# Minibinder mutations against a bacterial nucleotidyltransferase family protein

Target sequence: MRYLFIGKSGAILLGFPDTTQDADLFVEKDAANARALVHALRSLGFRLTGTEAEEIERGKDFVQLRNGPFDLDLVFAPDGIERFEDAWRRRVMVEGFPVCHLDDIIASKEAARRAKDLESLPRLRAFRDYWRSHRREP

Starting binder: NKLEEEIAIELYNIFKDFYETLLRRMRRRRRRKKFTKKEKKKDEEEEKFLKKLKKMIDDYEKKIKALQ

A model of the two together, with the target as the first chain:
């Protein structure tokens, strides 16, 4: 199953100076994987509702799970990113974690325009300026 | 089925490695400098959560190995 860390957890993996208890995963859409993912999440202690299971199976753009051992956001189609393959090509590997490029994380928050995204964007943009001047590779 | 088991093992490892990394980074930060009162409270709450989660993840490892 191909996936990328995205959102706040992705930014933190890249070095963003914050903390989180949430995990944010951008998952490639695949019908067989999505059905298997529902069963796997239940086995890990997520008490998925019938609605949540259906949303995951059809690859709804954004599914928020708050009924397990930790909070998990599953993103199948983030705003501001055209295709999973595009984000995959730009990915940054950090300590074995595949992470969305910081530009993609920021673009997805800019396009979504939720209140929490708008609040975090100034800090994320400042971090991107720092991150660009301290990275040796694109 | 086999795909369900494979994805469960993948997710277990993803979450185990992610939360172990967060815990390790938080412990390193605590050793290096003192924090304001607000920062200390936030860090203590986060560490308690991550320790609880690590115990749950260790239990998942045993359960998943039993399925293999």
């Amino acid at each position: 199953m191909r996936y990328l860390f995205i959102g706040k957890s992705g930014a933190i993996l890249l070095g963003f100076p914050d903390t989180t208890q949430d995990a944010d995963l951008f998952v490639e859409k695949d019908a067989a994987n999505a059905r298997a993912l529902v069963h796997a999440l239940r086995s890990l202690g997520f008490r998925l509702t019938g609605t949540e299971a259906e949303e995951i199976e059809r690859g709804k753009d954004f599914v928020q799970l708050r009924n397990g051992p930790f909070d998990l956001d599953l993103v199948f189609a983030p705003d501001g990113i055209e295709r999973f393959e595009d984000a995959w090509r730009r990915r940054v590997m950090v300590e074995g974690f595949p992470v969305c490029h910081l530009d993609d994380i920021i673009a997805s928050k800019e396009a979504a325009r939720r209140a929490k995204d708008l609040e975090s964007l100034p800090r994320l943009r400042a971090f991107r300026d720092y991150w660009r001047s301290h990275r040796r590779e694109p | 089925n086999k795909l369900e088991e494979e994805i469960a093992i993948e997710l277990y490892n993803i979450f185990k490695d992610f939360y172990e990394t967060l815990l390790r980074r938080m412990r390193r930060r605590r050793r290096r400098k003192k924090f304001t009162k607000k920062e200390k409270k936030k860090d203590e709450e986060e560490e308690k959560f991550l320790k609880k989660l690590k115990k749950m993840i260790d239990d998942y490892e045993k359960k998943i190995k039993a399925l293999q």

All structures and effects on binding come from a prediction model, so they are informed guesses rather than measurements.

## I to G at position 7 and Y to D at position 60

With these mutations, the binder is predicted to hold the target far less firmly than the starting design, which remains the baseline. Binder I7, in the first helix, lies against target N33, A36, L37 and A40, whereas glycine only grazes A40. In the second helix, Y60 packs against target L44 and hydrogen-bonds to its backbone; aspartate hardly reaches it. Either loss could be responsible.

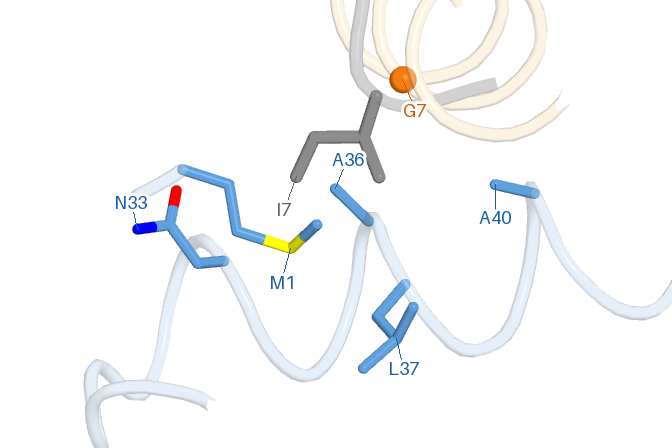
I to G at position 7, with the old side chain gray, the new one orange, and target N33, A36, L37 and A40 blue. These views use one predicted model apiece and draw its polar contacts as dashes; some don't hold up in repeat predictions, and the text doesn't count them.

## L to P at position 22 and Y to L at position 60

Taken together, these mutations appear to disfavor predicted binding strongly. Binder L22 has little target contact to lose, but proline may distort the first helix. Leucine at 60 packs against target L44 and P69 without tyrosine's hydrogen bond. The two effects cannot be separated.

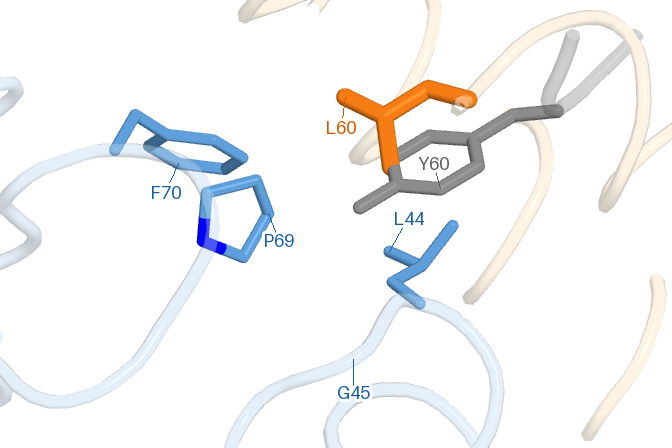
Y to L at position 60, near target L44, P69 and F70.

## L to K at position 3 and L to M at position 53

If both mutations are made, the binder is expected to bind better, and this mutant becomes the baseline. Binder K3 keeps leucine's contact with target A32 and A36 and adds a hydrogen bond to N33, as suits a long chain with a polar tip. M53, in the second helix, keeps target F70 but leaves P69. Binder Y12 also gains hydrogen bonds to target S43. Neither mutation can be credited alone.

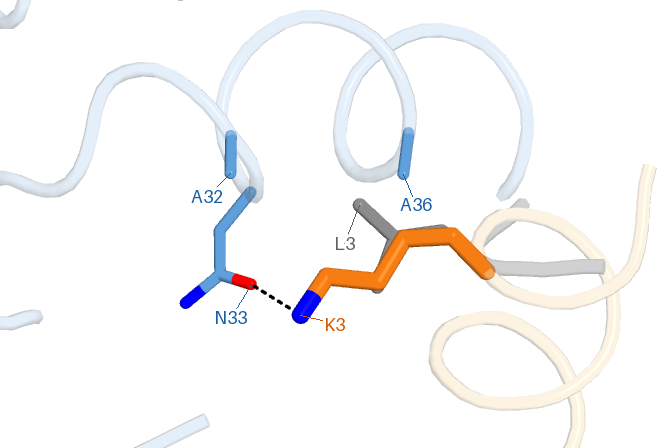
L to K at position 3, beside target A32, N33 and A36.

## E to D at position 10 and F to M at position 15

With this pair, the modelled binder holds the target less firmly. Binder E10 hydrogen-bonds to the backbone of target M1, while aspartate makes no lasting contact. F15 sits among target A23, L25, L44, F70 and L72; methionine keeps only A23 and F70, probably filling this hydrophobic pocket less well.

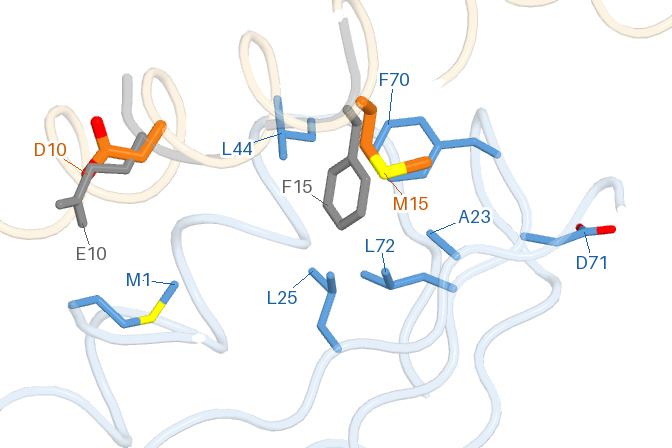
F to M at position 15 and E to D at position 10, with target M1, L25, L44, F70 and L72.

## Y to F at position 19

Taken on its own, this mutation appears to disfavor binding in the model. Binder Y19 lies against target Q21 and F70 and hydrogen-bonds to the Q21 backbone. Phenylalanine retains only F70, suggesting that the hydroxyl ties the ring to the Q21 loop.

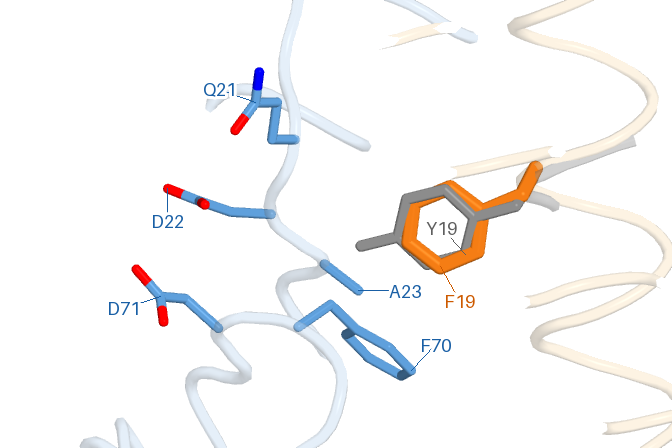
Y to F at position 19, near target Q21 and F70.

## F to L at position 15

If binder F15 becomes leucine, predicted binding is worse. Leucine touches target F70 but loses A23, L25, L44 and L72. As with methionine, hydrophobicity alone does not preserve the packing, so the pocket seems to need phenylalanine's size and shape.

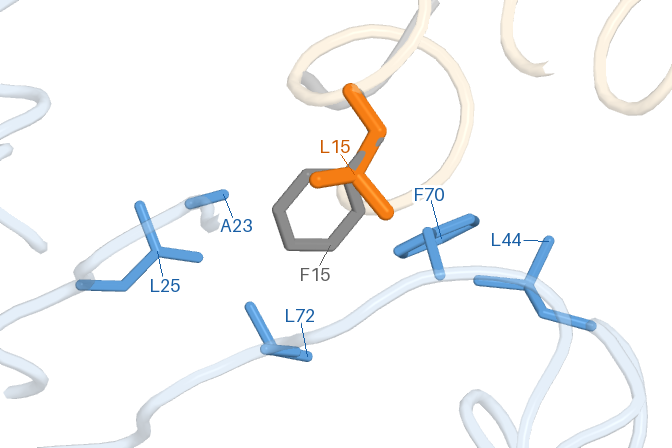
F to L at position 15, with target A23, L25, L44, F70 and L72.

## R to Y at position 25

With tyrosine here, the binder is computed to hold the target less firmly. Binder R25 hydrogen-bonds to the backbone of target I12 and L13 and forms a salt bridge with E95. Tyrosine merely rests against I12 and L13, which apparently cannot replace those polar interactions.

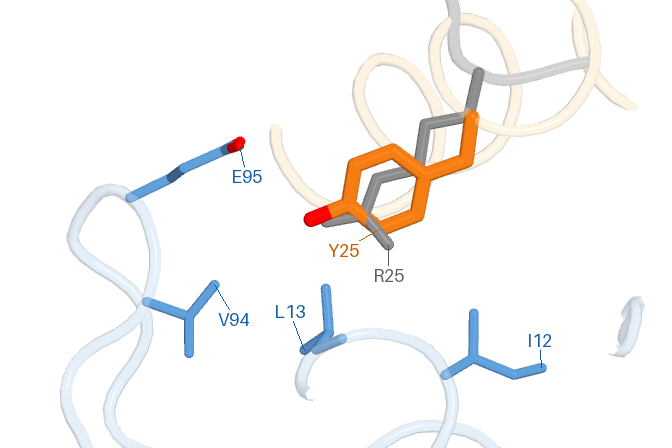
R to Y at position 25, near target I12, L13 and E95.

## Y to L at position 19

On its own, this mutation appears to weaken predicted binding greatly. Leucine loses binder Y19's hydrogen bond and its packing against target Q21 and F70. Phenylalanine keeps F70 and costs less, so both ring and hydroxyl probably contribute.

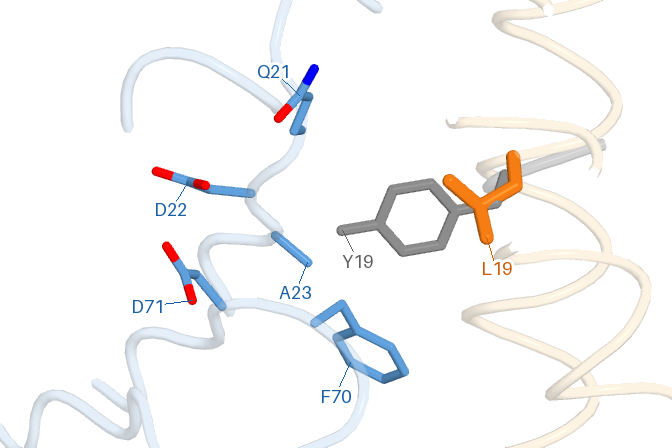
Y to L at position 19, near target Q21 and F70.

## K to E at position 3 and F to S at position 49

If both mutations are made, the binder is expected to bind worse. Glutamate at binder position 3 keeps target A36 but loses A32 and the N33 hydrogen bond. In the second helix, serine preserves F49's contact with target Q21 and adds a hydrogen bond, yet the pair still falls short.

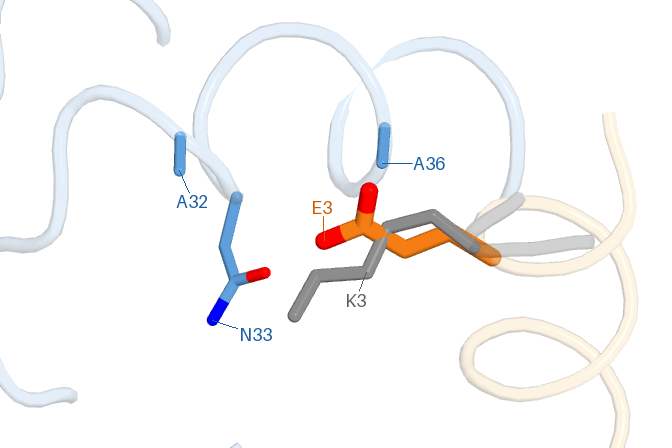
K to E at position 3, beside target A32, N33 and A36.

## F to Q at position 49

With glutamine here, the binder's predicted hold is weaker. Both side chains touch target Q21, so the direct contacts do not explain the result. Binder Y12 loses contact with target S43, and removing the ring may alter how the helices sit.

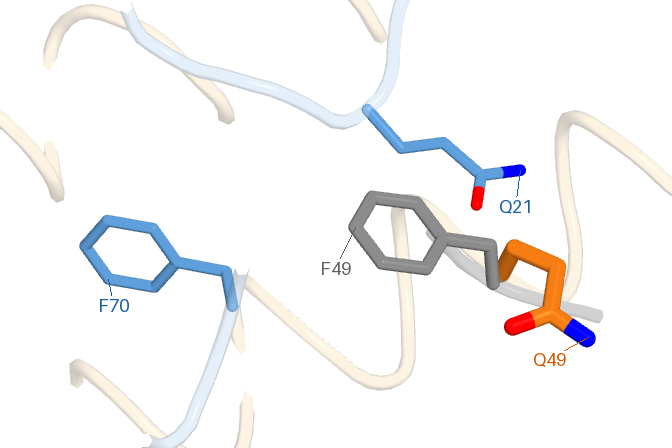
F to Q at position 49, near target Q21 and F70.

## E to W at position 10 and L to F at position 11

Together, these mutations appear to disfavor modelled binding. Tryptophan trades binder E10's backbone hydrogen bond for packing against target M1 and Y3. Phenylalanine keeps L11's contacts with target L37, L41 and L44, swapping A40 for L25. The lost bond or the added bulk could be responsible.

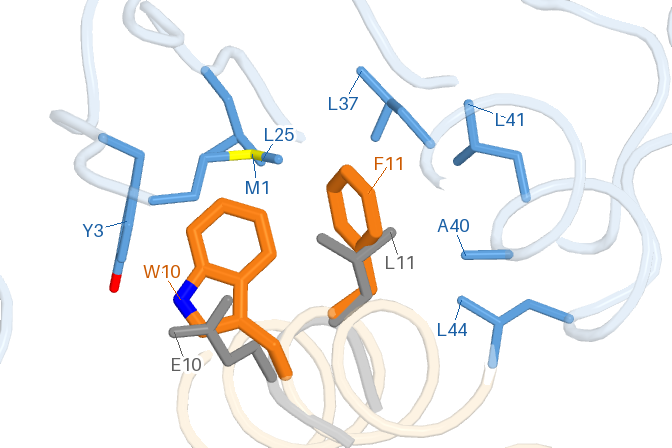
L to F at position 11 and E to W at position 10, with target M1, Y3, L25, L37, L41 and L44.

## E to I at position 46 and F to Y at position 49

If this pair is introduced, the binder is predicted to bind worse. Binder E46 rests against target T19, whereas isoleucine only brushes that polar loop. Tyrosine at 49 touches target Q21 as phenylalanine does. The looser loop contact may matter, but neither mutation is isolated.

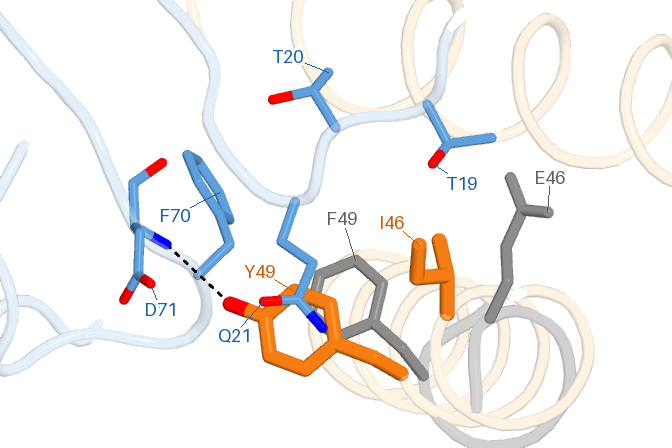
F to Y at position 49 and E to I at position 46, beside target T19, T20 and Q21.

## E to D at position 10

With only this mutation, the modelled binder holds the target less firmly. Aspartate keeps the charge but is one carbon shorter, apparently too short to reach the backbone of target M1. It may therefore explain some or all of the earlier loss alongside binder M15.

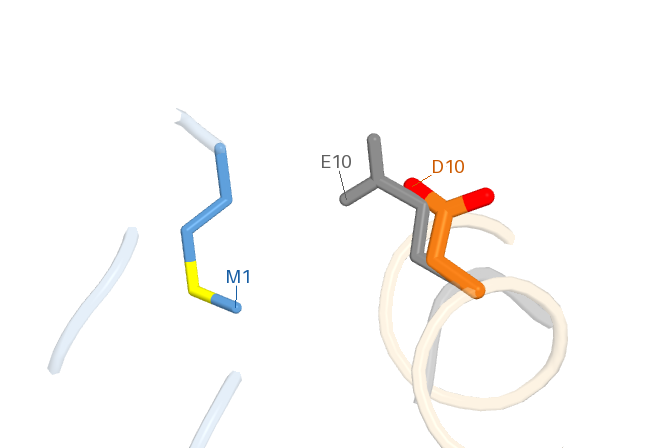
E to D at position 10, near target M1.

## F to Y at position 15 and F to R at position 18

Taken together, these mutations appear to disfavor predicted binding strongly. Tyrosine at binder position 15 leaves the leucine-lined pocket, touching target P69 and F70 instead. Binder F18 covers target F5, S9, L13, A23 and F97, of which arginine keeps only A23. Both bring polar groups to largely hydrophobic surfaces, a likely cause.

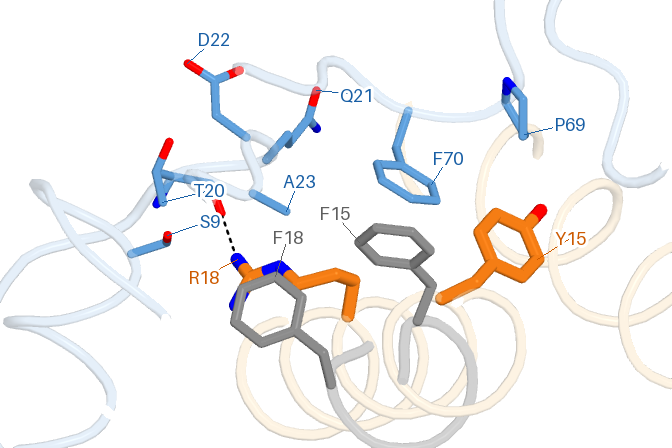
F to R at position 18 and F to Y at position 15, with target S9, A23, P69 and F70.

## F to L at position 18

If binder F18 becomes leucine, the binder is expected to bind better, and this mutant is the new baseline. Leucine keeps target F5 and L13 while giving up S9, A23 and F97. Binder Y12 loses its hydrogen bonds to target S43, and binder K42 approaches the like-charged target K8 and R123. These changes do not explain the gain; perhaps the smaller side chain lets the helix settle more comfortably.

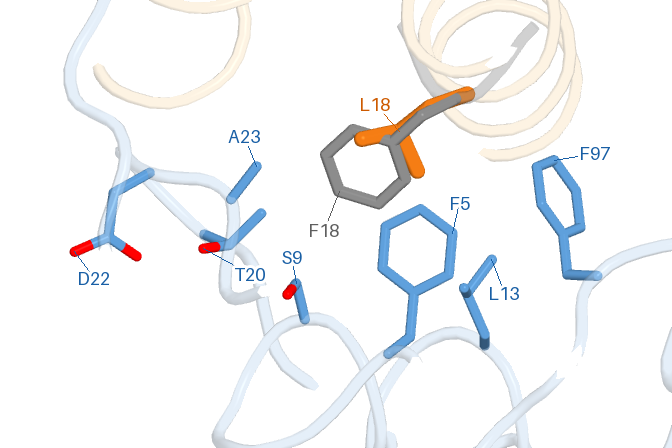
F to L at position 18, with target F5, S9, L13, A23 and F97.

## F to W at position 49

With tryptophan here, the binder is predicted to hold the target about as firmly, so the baseline stays. Binder F49 now lies against target T20, Q21, D22 and F70. Tryptophan adds A23 and hydrogen bonds to the Q21 and D71 backbones, but binder F15 loses target L44, possibly offsetting them.

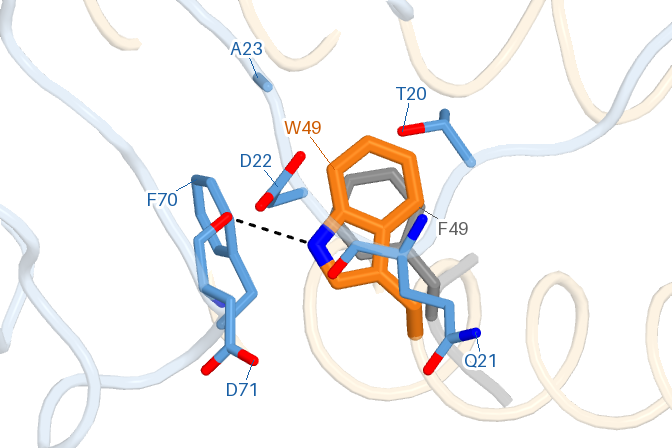
F to W at position 49, with target T20, Q21, D22, F70 and D71.

## E to A at position 4

On its own, this mutation appears binding-neutral in the model and is not kept. Alanine retains binder E4's contact with target A36 and loses H39, suggesting that the H39 contact contributes little.

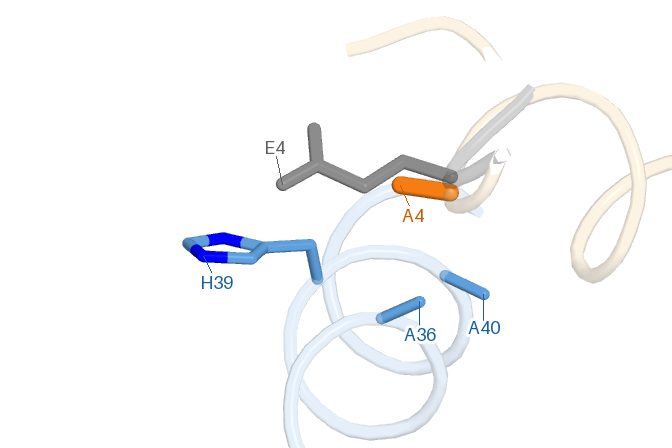
E to A at position 4, beside target A36 and H39.

## E to Q at position 46 and M to R at position 53

If both mutations are made, predicted binding is far worse. Glutamine keeps target T19 but loses binder E46's hydrogen bond to the T20 backbone, present in this baseline. Arginine keeps M53's contact with target F70, adding a salt bridge to D71 and a hydrogen bond to the P69 backbone. Meanwhile binder F15 loses target L25 and L44, so the new polar bonds may come at the expense of hydrophobic packing.

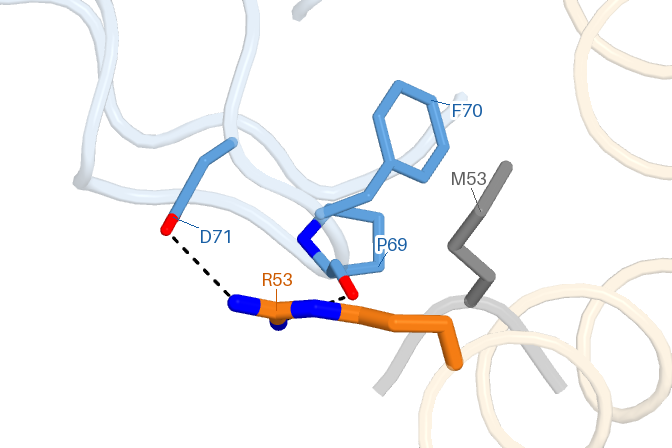
M to R at position 53, near target P69, F70 and D71.

## M to I at position 53

With isoleucine here, the modelled binder holds the target about as firmly, and the baseline is unchanged. Both side chains pack against target F70, which seems to accept either hydrophobic shape.

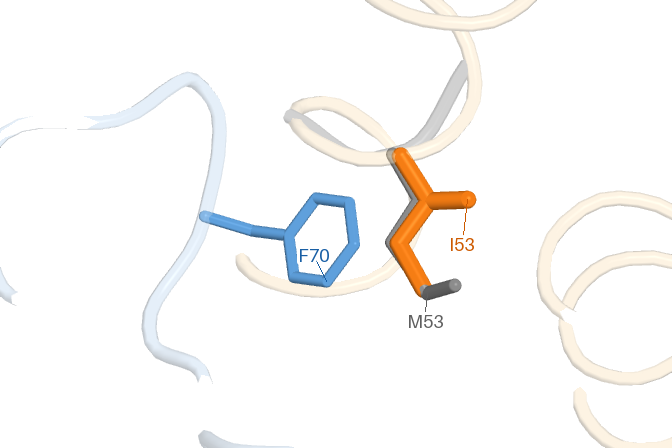
M to I at position 53, beside target F70.

## The final design and what the target favors

The best design carries L to K at position 3, F to L at position 18 and L to M at position 53. It is predicted to bind far better than the start, with a confidently modelled interface.

Final binder: NKKEEEIAIELYNIFKDLYETLLRRMRRRRRRKKFTKKEKKKDEEEEKFLKKMKKMIDDYEKKIKALQ

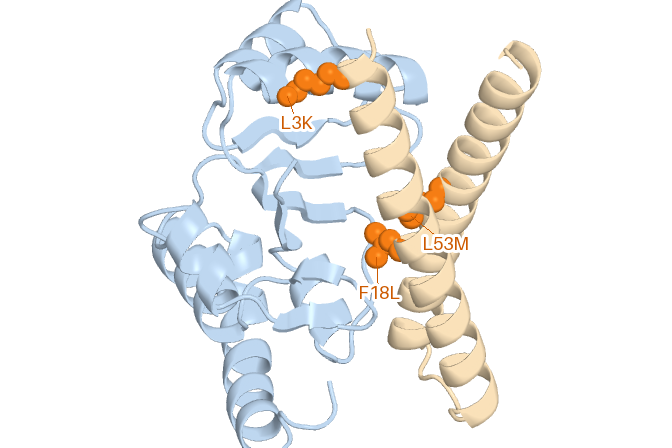
The final complex, with the target pale blue, the binder pale orange and the mutated side chains as orange spheres.

The predictions favor a hydrophobic face on the binder's first helix: I7 and L11 against the target helix bearing L37, F15 in the pocket of target L25, L44, F70 and L72, and leucine rather than phenylalanine at 18 against target F5 and L13. Around it, they favor a long glutamate at binder position 10 and arginine at 25, facing target E95. Binder Y19 outperforms both replacements, although it is not among the final model's main contacts. Binder K3 hydrogen-bonds to target N33, but its benefit is seen only together with M53.

On the binder's second helix, the predictions favor phenylalanine or tryptophan at 49 and methionine or isoleucine at 53, both facing target F70. E46 and Y60 seem worth keeping, though each is changed only in double mutants. Binder position 4 tolerates alanine.

The predictions argue against shrinking binder F15, stripping the polar groups from Y19 or R25, or putting glutamine at 49. Less certainly, they disfavor glycine or proline in the first helix and charges at 18 or 53. Extra contacts alone do not reliably improve predicted binding.